# Nanobody mutations against a CENP-V/GFA domain-containing protein

The target was a CENP-V/GFA domain-containing protein from Hyphomicrobiales, possibly just one domain of it.

Target sequence: MNGEKLHTGSCRCGLIGAEARADPILCSYCHCRDCRKQTGAPVMAFVGFREGDLAWLGQPQTWRSGGVERSFCGNCGSQIGYRDDQLPGEVYLSLGFMDAPENYPPTLHAFESRRLPFLHLDDDLPRYAGFSIGR

Starting nanobody (VHH), numbered sequentially like the target: EVQLVESGGGLVQAGGSLRLSCAASGFTGGRYRNYWYRQAPGKEREWVAAIMDNGVINYADSVKGRFTISRDNSKNTVYLQMNSLKPEDTAVYYCNVLIITRGGEIYRYWGQGTQVTVSS

Modelled complex:
């Protein structure tokens, strides 16, 4: 739809995009080991949506292990999304996939128990040893 | 209000060429990404080519080496030069712009499309 405000993301090459007209359900940091291994970064940030609120442009490739599905661009390697069987109906997009990432400040830390000790984030956000409350 | 108008579509024999134009108006400040998409009957809309806001240009594998996207900022016009056309390139071609305002708002605008038909 033309001219309506959107939440959008795109991979680095532009082949894969996603759009949502509803606000995210959660914006979070994730300190877990799997996110570090997947991204090569010391911490991950996610922008979560209900799956039904997303429309895709192009089709990401996926990789599945242990009840977790991660999606990425097969052309440029961009990390795109995360689904977890324990979080049905939710898709978590990488903050770096979002076209205006400054609009999605994290509101909590998940898996804080796994945070690298040299990583210092100066905030007063709630910090959870694993998933956030209610997950 | 941002408006995009495609032109240059038509009927062409396989192996031929067409140049599509996308004239834009109503832009304000911010960052821009320009795309061409296409949609064949009964198929989903697919990405063809992009100019990212940092100037990087990318193509879908199916058109690499045959299509060239370019932009003339003085005319606010984006082009798609299509060479060595194949019947599989038959589709409605849409130009698209994604505008990221200085306030962080994101808007996407689509043109109405232009038909390209490649006969064998």
């Amino acid at each position: 739809m033309n001219g309506e405000k959107l939440h959008t993301g795109s991979c680095r090459c532009g082949l894969i995009g996603a759009e949502a007209r509803a606000d995210p359900i959660l914006c979070s940091y994730c300190h877990c080991r799997d996110c570090r291994k997947q991204t090569g970064a010391p911490v991950m940030a996610f922008v979560g949506f209900r799956e039904g609120d997303l429309a895709w442009l192009g089709q990401p490739q996926t990789w599945r292990s242990g009840g977790v599905e991660r999606s990425f661009c097969g052309n440029c390697g961009s990390q795109i999304g995360y689904r977890d069987d324990q979080l049905p109906g939710e898709v978590y997009l990488s903050l770096g996939f979002m076209d205006a990432p400054e609009n999605y400040p994290p509101t909590l830390h998940a898996f804080e128990s796994r945070r690298l000790p040299f990583l210092h984030l100066d905030d007063d956000l709630p910090r959870y040893a694993g998933f956030s409350i209610g997950r | 209000e941002v408006q995009l108008v495609e032109s240059g579509g038509g009927l062409v024999q396989a192996g031929g060429s067409l140049r599509l134009s996308c004239a834009a108006s109503g832009f304000t400040g911010g960052r821009y990404r320009n795309y061409w998409y296409r949609q064949a009957p009964g198929k989903e809309r697919e990405w063809v080519a992009a100019i990212m806001d940092n100037g990087v240009i990318n193509y879908a594998d199916s058109v690499k080496g045959r299509f060239t996207i370019s932009r003339d900022n003085s005319k606010n016009t984006v082009y798609l030069q299509m060479n060595s056309l194949k019947p599989e390139d038959t589709a409605v071609y849409y130009c698209n712009v994604l505008i990221i305002t200085r306030g962080g708002e994101i808007y996407r605008y689509w043109g109405q499309g232009t038909q390209v038909t490649v006969s064998s």

Nothing was measured in a lab: the structures were computed, and every outcome was judged by a predicted score.

## 1. Valine in place of Arg108

Valine in place of Arg108, in the binder's CDR3, was inferior by the score to the starting nanobody, which remained the running best. The mutation traded a long, positive side chain for a short, hydrophobic one. Neither version had a reliable placement on the target, so no particular contact could be blamed.

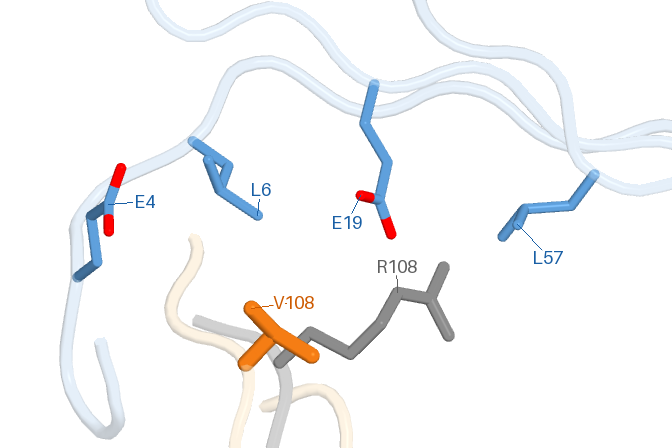
Valine in place of Arg108 near target Glu4, Leu6, Glu19 and Leu57, with the old side chain gray, the new one orange and target residues blue. Here and below, any dashes link polar atoms that lie close in one sampled model; the text goes by what most predictions agree on, which may be fewer bonds.

## 2. Alanine in place of Gly104

Predicted affinity held about steady with alanine in place of Gly104 in CDR3. A methyl group restricts the backbone freedom that glycine allows, but the binding mode was uncertain with or without it. The mutation was not kept.

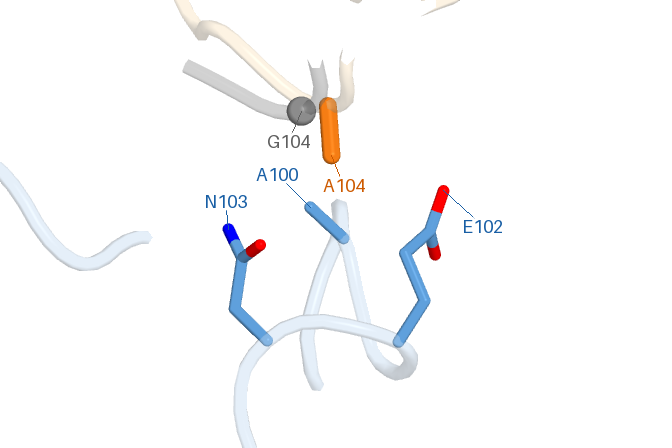
Alanine in place of Gly104, with target Ala100, Glu102 and Asn103.

## 3. Leucine in place of Ile106

With leucine in place of Ile106 in CDR3, predicted affinity fell, and isoleucine stayed. Leucine is the same size but branches farther from the backbone and favors extended conformations less. That may have mattered, though neither design docked convincingly.

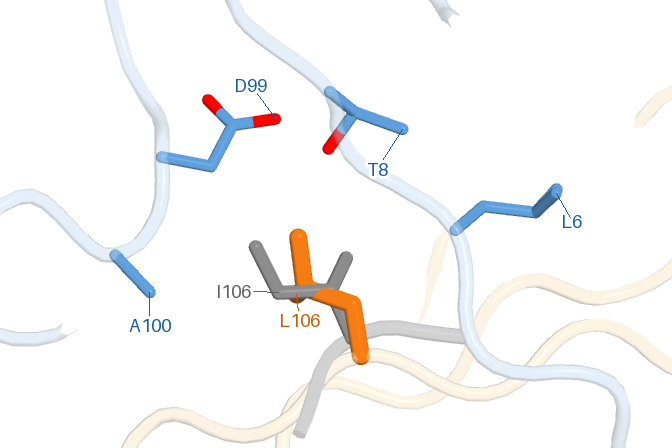
Leucine in place of Ile106, with target Leu6, Thr8, Asp99 and Ala100.

## 4. Proline in place of Gly104

Proline in place of Gly104 proved inferior by the score and was dropped. Its ring locks the backbone and removes the amide hydrogen, which perhaps limited the shapes CDR3 could take. There were no trustworthy contacts to check this against.

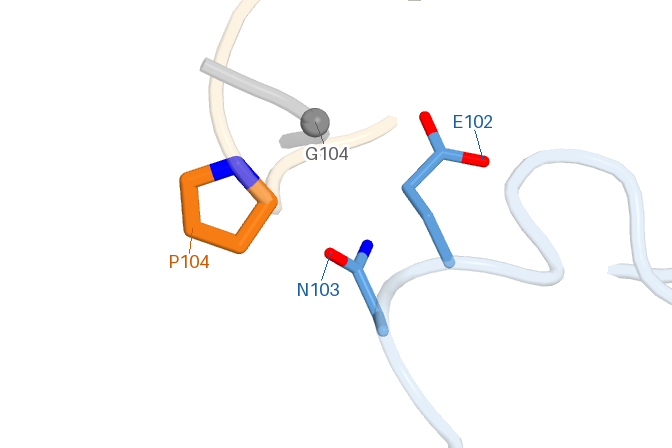
Proline in place of Gly104, with target Glu102 and Asn103.

## 5. Serine in place of Glu105

Serine in place of Glu105 left predicted affinity essentially unchanged. Removing this negative charge from CDR3 did nothing to settle the binder's position, and the running best kept its glutamate.

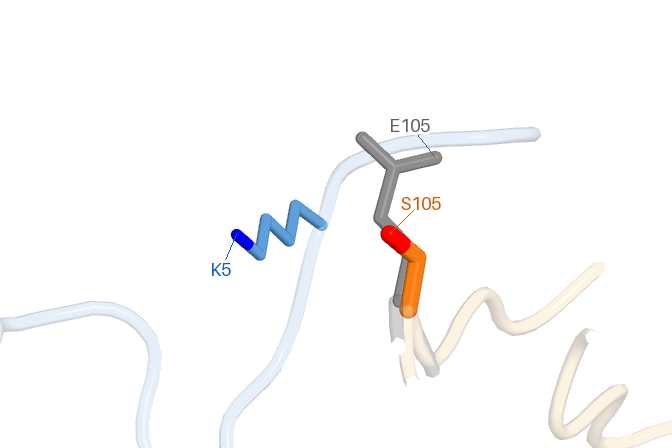
Serine in place of Glu105, with target Lys5.

## 6. Valine in place of Gly104

The design with valine in place of Gly104 was about level by the score and was not adopted. As with alanine, a hydrophobic side chain seemed to be tolerated here, but the complex remained poorly defined.

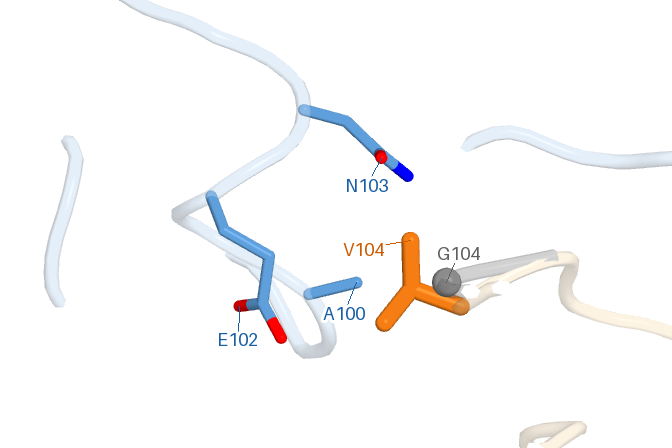
Valine in place of Gly104, with target Ala100, Glu102 and Asn103.

## 7. Phenylalanine in place of Ile106

Predicted affinity fell with phenylalanine in place of Ile106, so the starting sequence stood. Like leucine, this bulky aromatic residue lacks isoleucine's branch next to the backbone. A preference for that branching was plausible, but the uncertain structures could not confirm it.

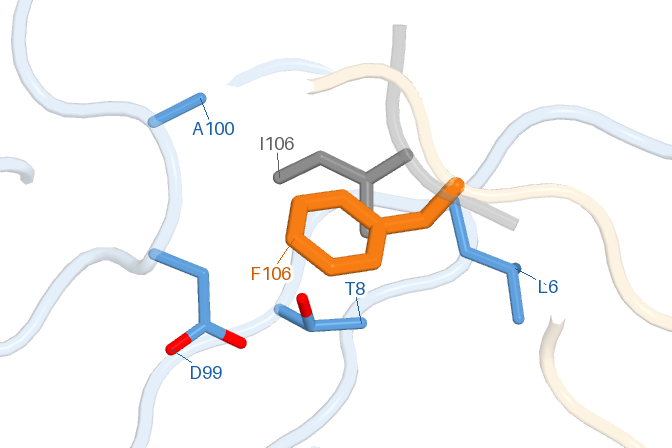
Phenylalanine in place of Ile106, with target Leu6, Thr8, Asp99 and Ala100.

## 8. Proline in place of Tyr107

Proline in place of Tyr107 in CDR3 was inferior by the score and was discarded. It removed a broad aromatic surface and constrained the backbone. Without a dependable model of either complex, the two effects could not be separated.

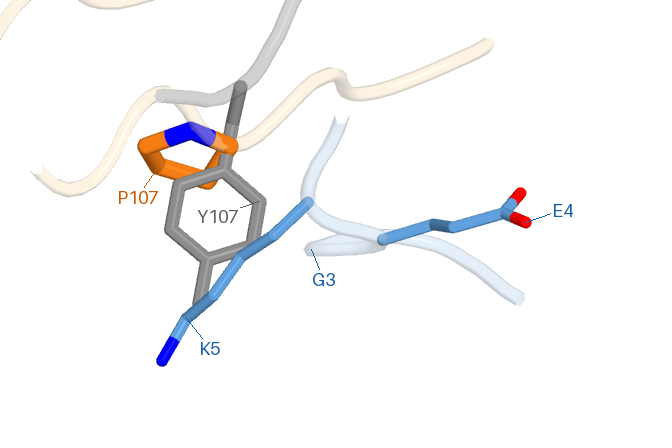
Proline in place of Tyr107, with target Gly3, Glu4 and Lys5.

## 9. Leucine in place of Ile100

Leucine in place of Ile100 in CDR3 made no real difference to predicted affinity. The swap preserved size and hydrophobicity, and the docking stayed unresolved. The starting nanobody was still the running best.

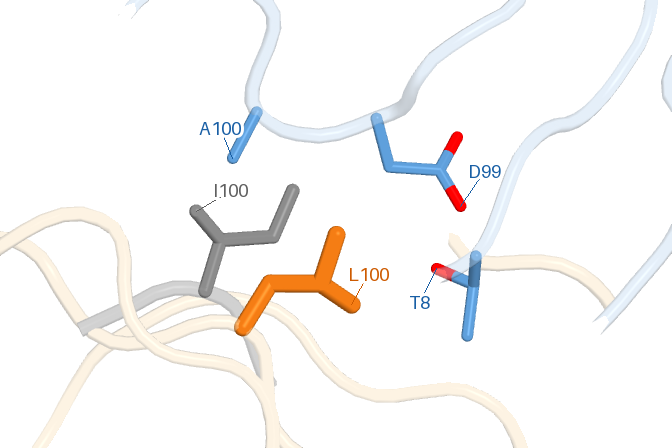
Leucine in place of Ile100, with target Thr8, Asp99 and Ala100.

## 10. Histidine in place of Arg33

With histidine in place of Arg33 in CDR1, predicted affinity rose sharply, and this design became the running best. Where the arginine version had no clear binding mode, this one docked with confidence, and His33 formed a hydrogen bond to the target's Asp99.

Arginine can also pair with aspartate, so charge attraction did not explain the gain. The shorter, more rigid histidine probably presented its donor at a suitable distance while leaving room for the surfaces to meet.

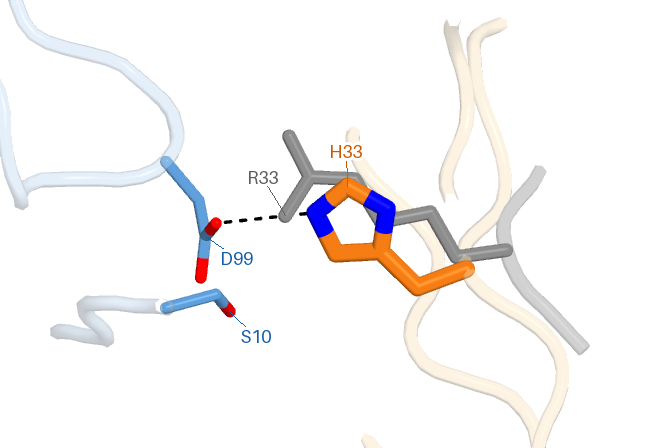
Histidine in place of Arg33, with target Ser10 and Asp99.

## 11. Histidine in place of Arg108

Histidine in place of Arg108 was far inferior by the score to the new running best, and arginine was retained. Arg108 had formed a salt bridge with the target's Glu19, whereas with histidine the whole binder lost its well-defined placement. Histidine is shorter and mostly neutral at physiological pH, so it likely offered neither the reach nor the charge for that pairing.

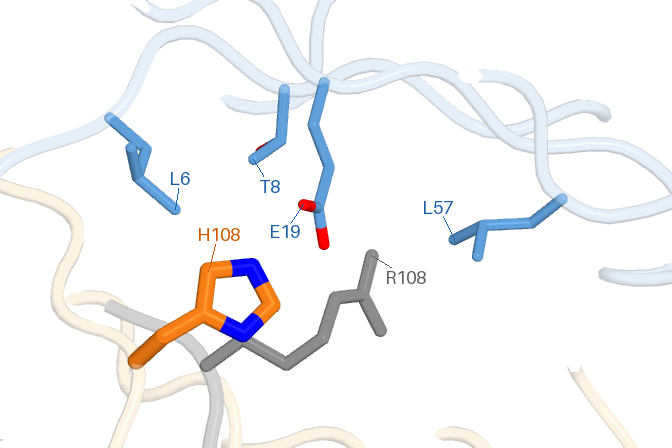
Histidine in place of Arg108, with target Leu6, Thr8, Glu19 and Leu57.

## 12. Valine in place of Ile106

Valine in place of Ile106 was superior by the score and joined His33 in the running best. Isoleucine had made a backbone-to-backbone hydrogen bond with the target's Leu6 and rested against its Thr8, Asp99 and Ala100. Valine kept the hydrogen bond and the Thr8 contact but gave up the other two.

Extra contact therefore did not account for the gain. Valine keeps the branch next to the backbone while being one carbon smaller, which may have let the chains sit together more comfortably. That reading also fitted the earlier losses with leucine and phenylalanine.

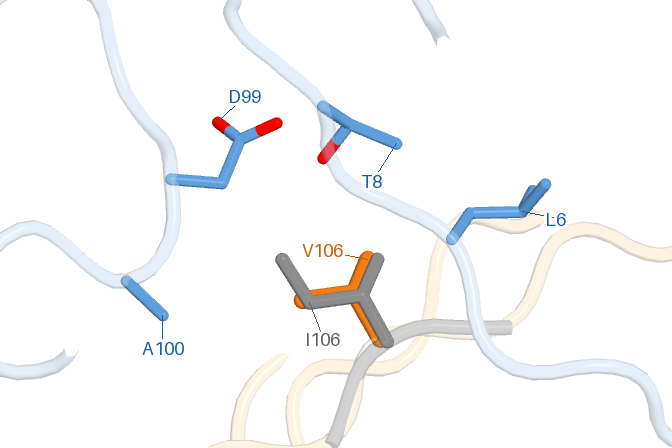
Valine in place of Ile106, with target Leu6, Thr8, Asp99 and Ala100.

## 13. Isoleucine in place of Tyr109

Predicted affinity fell with isoleucine in place of Tyr109 in CDR3, and the mutation was left behind. Neither side chain touched the target consistently, but contacts shifted elsewhere. The binder's Glu105 came away from target Lys5, its Tyr107 came away from target Glu4, and its Val106 lost the backbone hydrogen bond to target Leu6.

A new salt bridge between binder Arg31 and target Glu102 evidently did not compensate. The tyrosine may have helped hold CDR3 in line with the target's N-terminal segment.

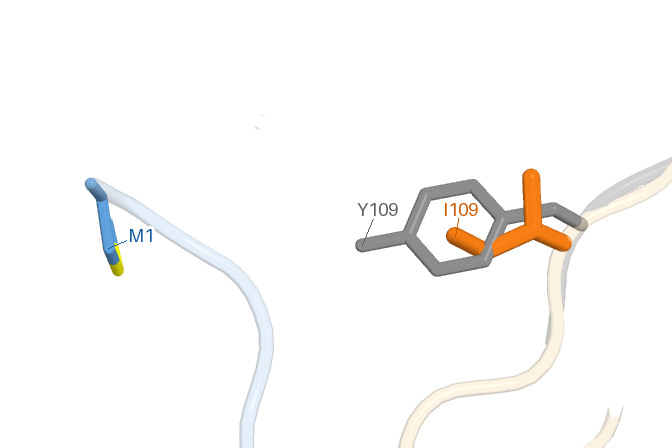
Isoleucine in place of Tyr109, with target Met1.

## 14. Leucine in place of Gly104

Leucine in place of Gly104 brought a large rise in predicted affinity and was carried forward with His33 and Val106. Glycine had offered only a backbone hydrogen bond to the target's Asn103. Leucine preserved it and added packing against the neighboring Glu102, in the same short helix.

Although glutamate ends in a charge, its methylene groups give a hydrophobic side chain something to lie against, which probably helped here. Alanine and valine may have been too short to do this. However, they were tried before the binder had a settled position, so the comparison was not like for like.

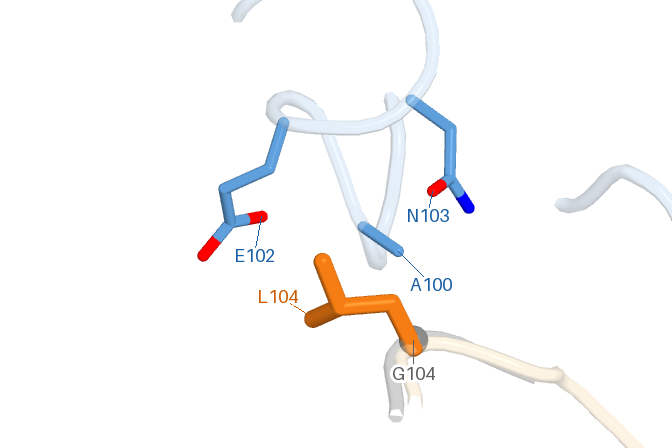
Leucine in place of Gly104, with target Ala100, Glu102 and Asn103.

## 15. Histidine in place of Tyr107

The design with histidine in place of Tyr107 was far inferior by the score, and tyrosine stayed. Tyr107 had lain across the target's Gly3, Glu4 and Lys5. Histidine still packed against Gly3 and Lys5 and made hydrogen bonds to the backbone of Gly3 and Glu4, but it no longer packed against Glu4. Elsewhere, binder Arg108 gained a backbone-to-backbone hydrogen bond with target Gly3, while binder Trp110 lost contact with target Leu57.

The added hydrogen bonds did not rescue the design. This exposed loop seemed to prefer a broad aromatic face, something proline had also lacked.

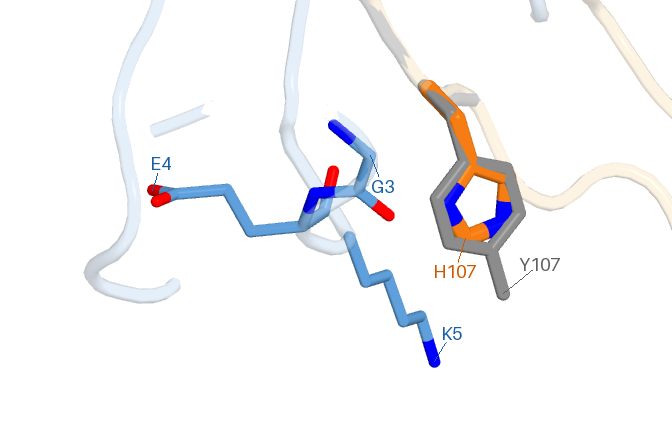
Histidine in place of Tyr107, with target Gly3, Glu4 and Lys5.

## 16. Asparagine in place of Arg108

Predicted affinity fell steeply with asparagine in place of Arg108, leaving the running best unchanged. Arginine had paired with the target's Glu19 and also leaned on its Leu57. With asparagine, the complex could no longer be modelled reliably. Valine, histidine and asparagine all lack arginine's length and firm positive charge, which suggested that this site needed one or both.

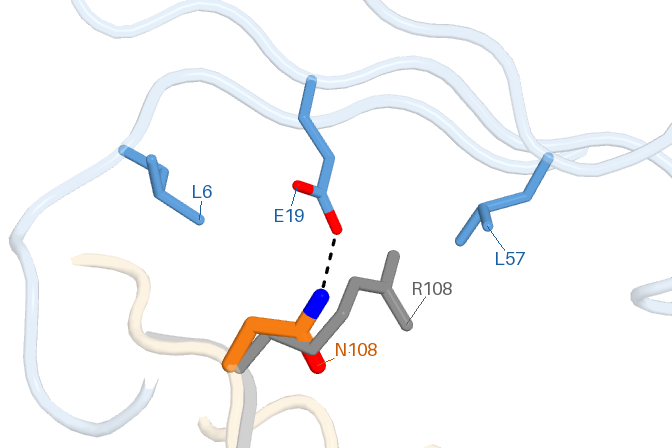
Asparagine in place of Arg108, with target Leu6, Glu19 and Leu57.

## The best design and what the target wants

The best overall was design 14, combining His33, Leu104 and Val106. It was far superior by the score to the starting nanobody and had a confidently predicted interface.

Final sequence: EVQLVESGGGLVQAGGSLRLSCAASGFTGGRYHNYWYRQAPGKEREWVAAIMDNGVINYADSVKGRFTISRDNSKNTVYLQMNSLKPEDTAVYYCNVLIITRGLEVYRYWGQGTQVTVSS

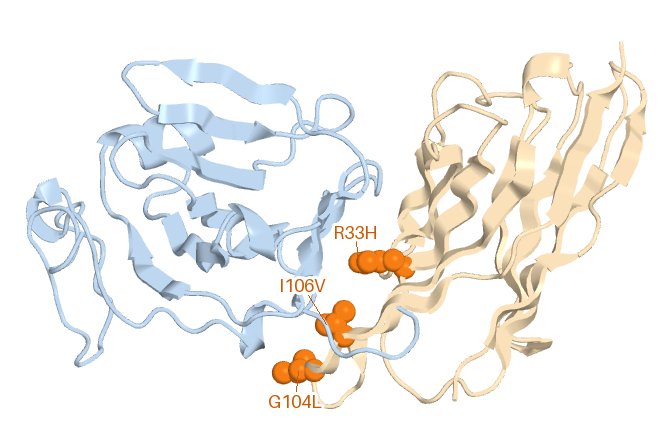
The final complex, with the target pale blue, the binder pale orange and the side chains that differ from the start as orange spheres.

In the model, the target's Asp99 gathered several binder residues: His33 hydrogen-bonded to it, Arg31 bonded to its backbone, and Leu98 and Ile100 packed against it. The binder's Glu105 through Trp110 ran along target residues Asn2 to Thr8 and reached Glu19 and Leu57. Binder Tyr35, Trp47, Met52 and Asn58 covered the target loop from Cys13 to Leu15, although no mutation tested that patch.

The predictions favored a compact hydrogen-bond donor, histidine, at binder position 33 facing target Asp99, and a long positive side chain, arginine, at 108 facing target Glu19. They also favored leucine at 104 against target Glu102, a small branched valine at 106 beside target Thr8, and tyrosines at 107 and 109 along the target's N-terminus. They argued against proline at 104 or 107, leucine or phenylalanine at 106, shorter neutral residues at 108, and giving up either tyrosine, even in exchange for new polar contacts.